Mutating an antibody Fv against a ribonuclease P protein

The target is the ribonuclease P protein component of Chlorobium phaeobacteroides: MHHEVMSGLHVNSLRKHEILRKEQLIAALFVSGKSCKGEYLKLFYQKTVSDVKSRSPAVQVLFAVSKKNVPHAVSRNRLKRLMREAYRNEKQQLFTLCDEGRPEMSGIHLQIAVLYIGGRKSFPSFELLRQEISRLMHNIRLSELT

The starting binder is an antibody Fv: VH: QVQLQESGPGLVKPSETLSLTCTVSGFSGDFILFHWVRQAPGKGLEWLGVIDGSGRTRYNTPFTSRLTISVDTSKNQFSLKLSSVTAADTAVYYCARVDINGEDHWGQGTLVTVSS VL: EIVLTQSPDFQSVTPKEKVTITCRASQSVGNNLHWYQQKPDQSPKLLIKHVDELLSGIPSRFSGSGSGTDFTLTINSLEAEDAATYYCQQDFESLKTFGQGTKLEIK

The site combines a helical patch around Phe30 and Val31, strands carrying Lys34, Ser35, Lys37 and Leu115, and a loop around Ser66. Target residues have no prefix, while H: and L: mark the binder's heavy and light chains, each numbered sequentially. All structures and binding outcomes here are computed, and none has been measured. Each step mutates the reference, meaning the best design so far.

1. Q: Should I prioritize L:E93N when choosing which binders to make?
A: No, predicted binding falls, and the starting design remains the reference. L:Glu93 in CDR-L3 lies against Lys34, whereas the asparagine variant has no reliable pose. The new side chain is shorter and neutral, so it may forfeit a useful attraction to the lysine.

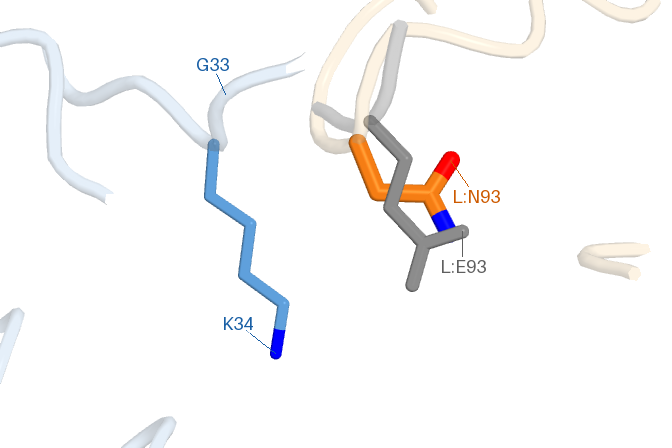
L:E93N is shown near Gly33 and Lys34, with the old side chain gray, the new one orange and target residues blue. Here and below, any dashes link polar atoms that lie close in one sampled model; a bond that most other predictions lack is treated as absent in the text.

2. Q: Is H:F31G expected to increase affinity for the target?
A: No, a large decrease is expected, so the reference stands. H:Phe31 in CDR-H1 nestles against Phe30, Ala64 and Leu115. With glycine, the complex cannot be modelled confidently. Removing the ring probably leaves this hydrophobic patch uncovered and may loosen the loop.

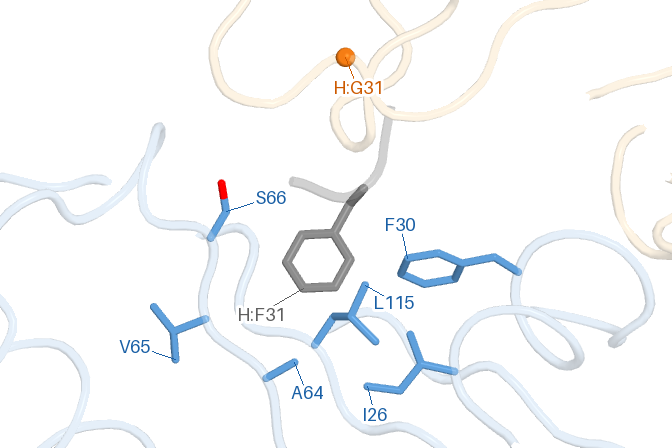
H:F31G is overlaid on the reference pose beside Phe30, Ala64 and Leu115.

3. Q: Is the H:I100N variant a stronger binder than the reference?
A: No, it is predicted to be far weaker and is set aside. H:Ile100 in CDR-H3 rests on Ser66 and Leu115, and no dependable pose emerges once it is replaced. Asparagine is similar in size, but its polar amide is likely a poor partner for leucine.

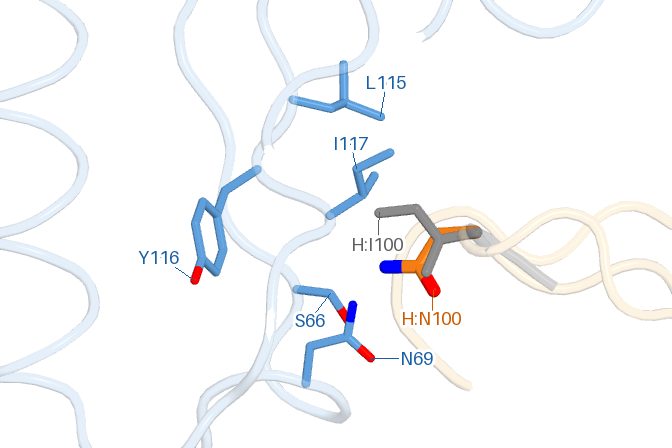
H:I100N is placed on the reference pose near Ser66, Leu115 and Ile117.

4. Q: What is the verdict on H:E103D: tighter, looser or the same binding?
A: Tighter, by prediction, and this variant becomes the reference. Neither acid at this CDR-H3 position makes steady contact with the target. Nearby, however, H:Ile100 gains packing against Phe44 and a hydrogen bond from its backbone to Lys42. The shorter side chain may act indirectly, by changing how the loop settles.

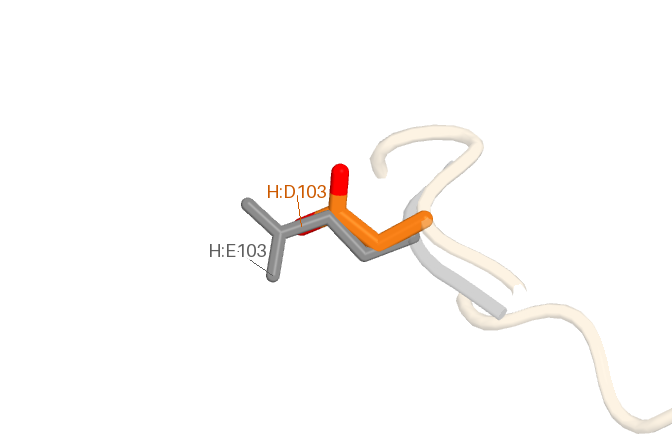
H:E103D is shown with no target residue close enough to draw.

5. Q: Is binding lost with H:R56D?
A: Yes, predicted binding declines sharply, so arginine stays. H:Arg56 in CDR-H2 lies along Ala27 and Val31, while the variant cannot be placed with confidence. Arginine's long hydrocarbon stem can cover such nonpolar residues. Aspartate lacks that reach and reverses the charge, and either difference could matter.

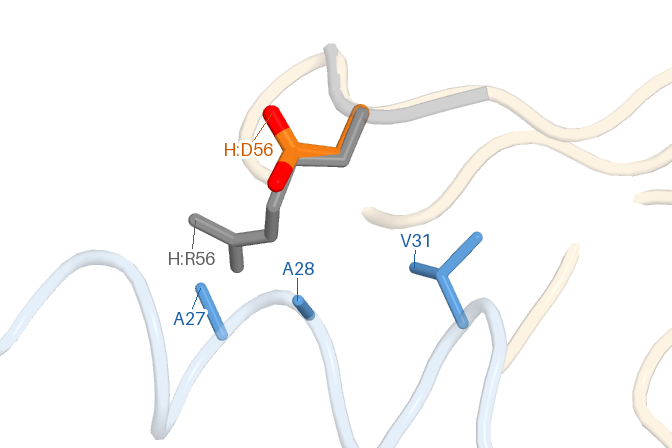
H:R56D is overlaid on the reference pose next to Ala27, Ala28 and Val31.

6. Q: Should I prioritize L:N32Q/L:F92E?
A: No, computed binding falls steeply, and neither mutation is kept. L:Asn32 in CDR-L1 hydrogen-bonds to the Ser35 backbone. L:Phe92 in CDR-L3 bonds backbone to backbone with Ser35 and leans on Lys34 and Tyr45. The variant gives no trustworthy pose. A longer amide might misalign its bond, and glutamate cannot reproduce aromatic packing, but the effects cannot be separated.

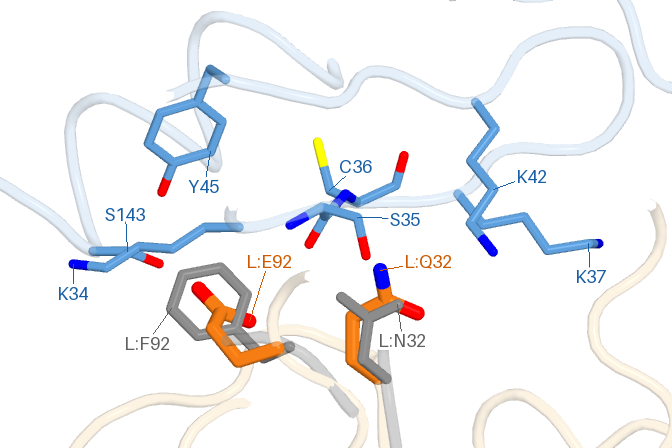
L:N32Q/L:F92E is laid onto the reference pose near Lys34, Ser35 and Tyr45.

7. Q: Is H:N101T/L:E93D expected to increase affinity?
A: Yes, an increase is expected, and both mutations enter the reference. In CDR-H3, H:Asn101 only grazes Lys37 and Ile117, whereas threonine, which carries a methyl group, packs against Ile117. L:Asp93 gives up glutamate's packing on Lys34 and merely brushes Ser32, Gly33 and Lys34, but unlike the asparagine of step 1 it keeps the negative charge. L:Ser94 also gains a hydrogen bond to the Gly33 backbone. Neither mutation can be credited alone.

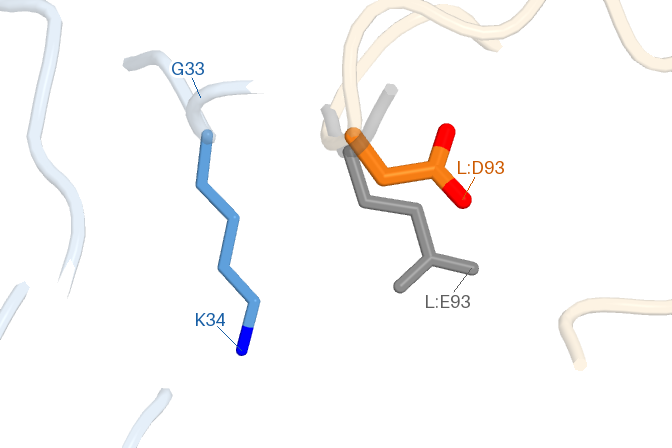
L:E93D is shown beside Gly33 and Lys34.

8. Q: Is the H:T57M variant a stronger binder than the reference?
A: No, it is predicted to be about equivalent, and threonine is retained. Both residues at this CDR-H2 position make only glancing contact with Val31, so methionine's extra length apparently finds little to cover.

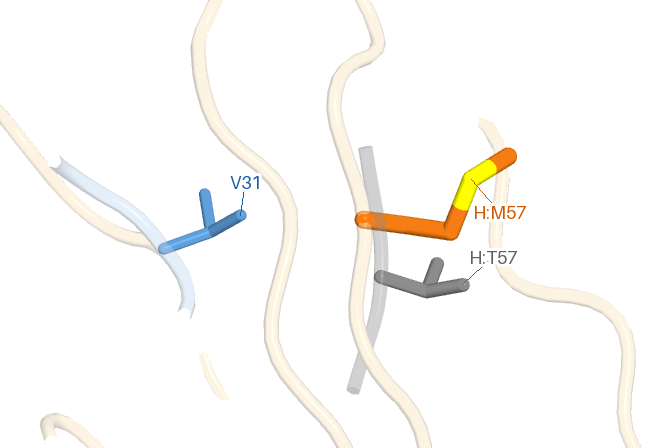
H:T57M is shown near Val31.

9. Q: What is the verdict on L:G30I: tighter, looser or the same?
A: Tighter in the model, making this the new reference. L:Gly30 in CDR-L1 has no lasting target contact, but isoleucine reaches Cys36 and the helix bearing Asn139 and Ser143. Filling this space with a branched hydrophobic group plausibly explains the gain. Elsewhere, H:Arg56 picks up packing on Ala28 and Val31 and H:Ile100 on Phe30, while H:Phe31 loses its packing on Ser66.

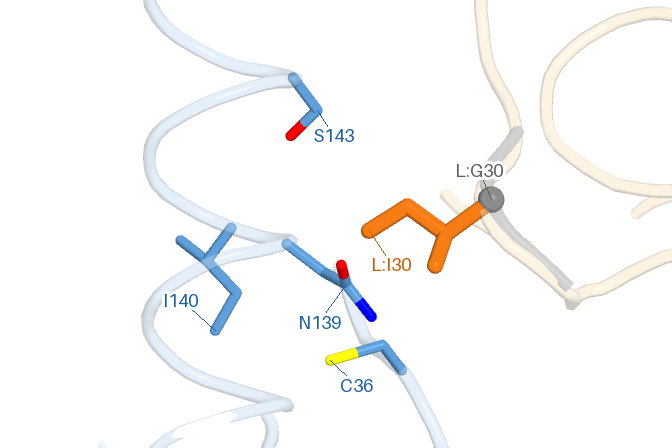
L:G30I is shown with Cys36, Asn139, Ile140 and Ser143.

10. Q: Is binding lost with L:N32S?
A: No, predicted binding improves, and serine is carried forward. L:Asn32 hydrogen-bonds to both the backbone and the side chain of Ser35, and L:Ser32 keeps only the backbone bond. Meanwhile H:Ile100 gains packing on Lys42 and Ile117, and H:Thr101 loses it on Leu115. The local contacts do not explain the gain, though a smaller residue may let neighbouring loops seat better.

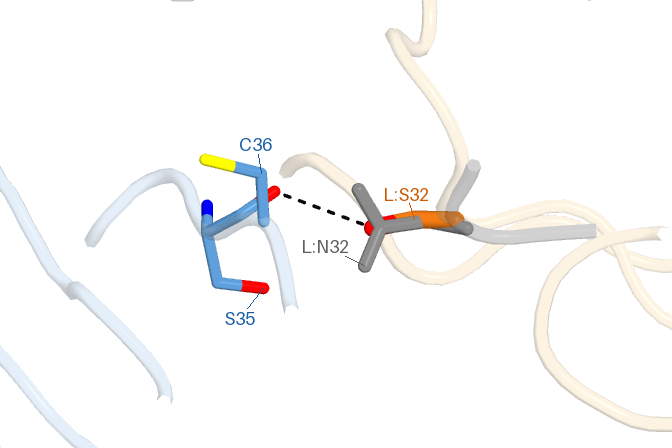
L:N32S is shown next to Ser35 and Cys36.

11. Q: Should I prioritize H:D52F/L:S94Y?
A: No, predicted binding drops a long way, and the reference is unchanged. H:Asp52 in CDR-H2 sits against Val31, while L:Ser94 in CDR-L3 contacts Val31 and Ser32 and hydrogen-bonds to the Gly33 backbone. The variant has no convincing pose. Aromatic rings may overcrowd the space around Val31, although either mutation or both could be responsible.

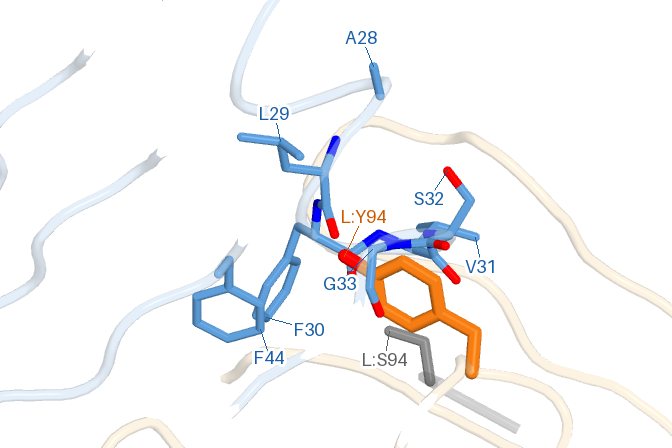
L:S94Y is overlaid on the reference pose near Val31, Ser32 and Gly33.

12. Q: Is L:H50W expected to increase affinity?
A: No, a decrease is expected, so histidine stays. L:His50 in CDR-L2 rests against Lys37, and tryptophan keeps that contact while reaching Cys36 and Lys42. The broader contact does not account for the decline. Perhaps the larger ring fits only with some strain.

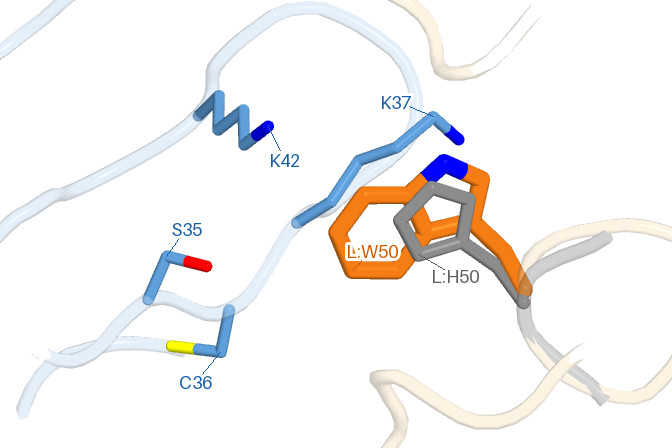
L:H50W is shown with Cys36, Lys37 and Lys42.

13. Q: Is the H:L33F variant a stronger binder than the reference?
A: No, its computed binding is roughly equivalent, and leucine is kept. H:Leu33 in CDR-H1 skims Phe30 and Val31, and phenylalanine skims only Phe30. Exchanging hydrophobic residues seems to matter little where neither engages the target closely.

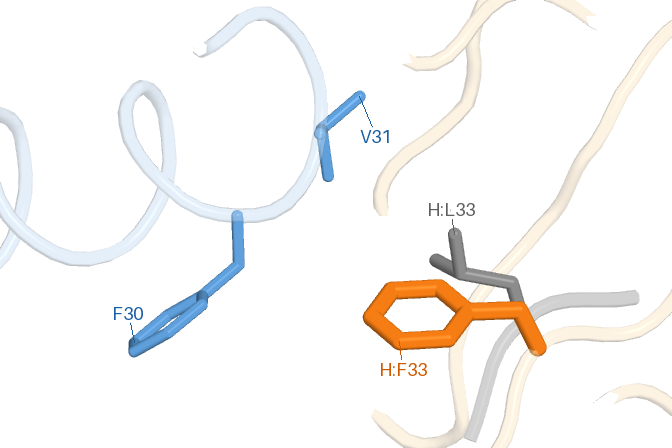
H:L33F is shown beside Phe30 and Val31.

14. Q: What is the verdict on L:F92W: tighter, looser or the same?
A: Much looser, by prediction, so phenylalanine remains. Tryptophan preserves the packing on Lys34 and Tyr45 and the backbone bond with Ser35. It adds a hydrogen bond to Tyr45 but no longer packs against Ser35. Around it, the L:Asp91 backbone gains a bond to Ser35, and L:Ser94 switches its bond from the backbone of Gly33 to that of Ser32. H:Arg58 loses its packing on Ser32, as does H:Ile100 on Ile117. The bulkier ring may shift the interface at a cost the new bonds cannot repay.

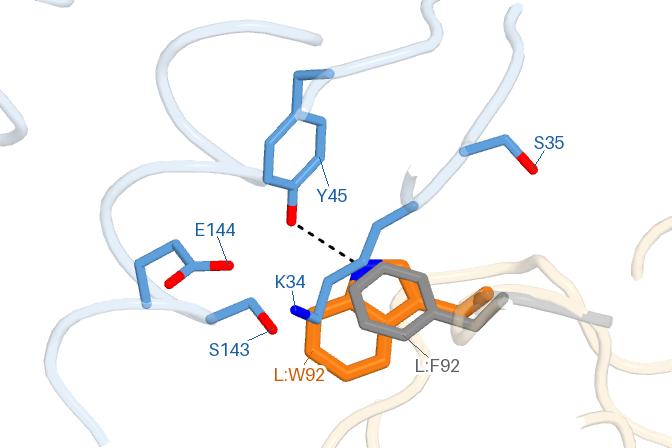
L:F92W is shown with Lys34, Ser35 and Tyr45.

15. Q: Is binding lost with L:E53Q?
A: Yes, modelled binding declines, and glutamate is retained. L:Glu53 in CDR-L2 forms a salt bridge with Lys37, which glutamine replaces with a hydrogen bond. Since the side chains are nearly the same shape, the missing charge is the likely cause.

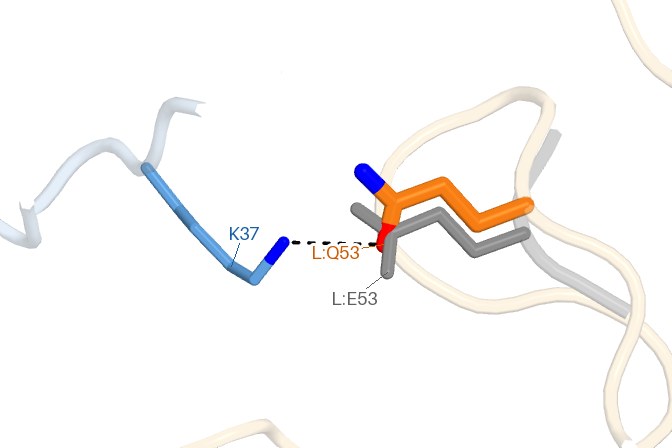
L:E53Q is shown next to Lys37.

The best design overall comes from step 10 and carries H:N101T/H:E103D/L:G30I/L:N32S/L:E93D. Its interface is modelled confidently, and it is predicted to bind far better than the start.

Its sequence is: VH: QVQLQESGPGLVKPSETLSLTCTVSGFSGDFILFHWVRQAPGKGLEWLGVIDGSGRTRYNTPFTSRLTISVDTSKNQFSLKLSSVTAADTAVYYCARVDITGDDHWGQGTLVTVSS VL: EIVLTQSPDFQSVTPKEKVTITCRASQSVINSLHWYQQKPDQSPKLLIKHVDELLSGIPSRFSGSGSGTDFTLTINSLEAEDAATYYCQQDFDSLKTFGQGTKLEIK

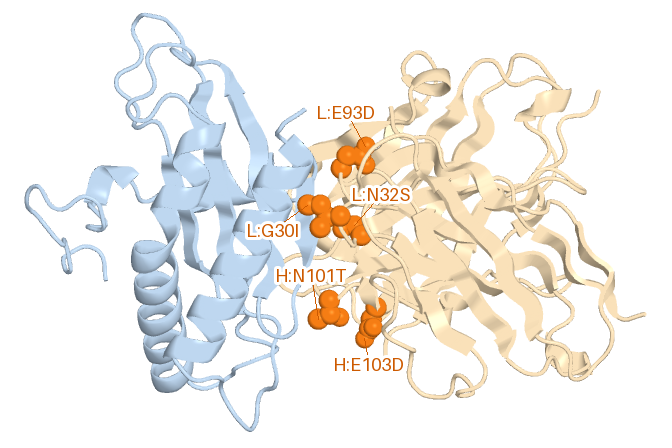
The whole final complex is shown with the target pale blue, the binder pale orange and side chains that differ from the start as orange spheres.

Against this target, the predictions favor hydrophobic anchors: phenylalanine at H:31 against Phe30, Ala64 and Leu115, isoleucine at H:100 against Phe44, Leu115 and Ile117, and isoleucine at L:30 between Cys36 and the Asn139 helix. They also favor phenylalanine at L:92 on Lys34 and Tyr45, and the long arginine at H:56 over Ala27 and Val31.

Along the stretch from Gly33 to Lys37, the favored design hydrogen-bonds to the target's backbone through the small polar residues L:Asn31, L:Ser32 and L:Ser94. An acid at L:53 suits Lys37, and one at L:93 probably suits the surroundings of Lys34. Aspartate is preferred at H:103 despite making no steady contact, while H:Thr101 and L:Asp93 are supported only as a pair.

The predictions argue against stripping the anchors or making them polar, neutralizing those light-chain acids, placing tryptophan at L:50 or L:92, and putting aromatic rings at H:52 and L:94 together. Added bulk improves predicted binding at L:30, where glycine leaves room, but the larger residues tried at H:33 and H:57 make little difference.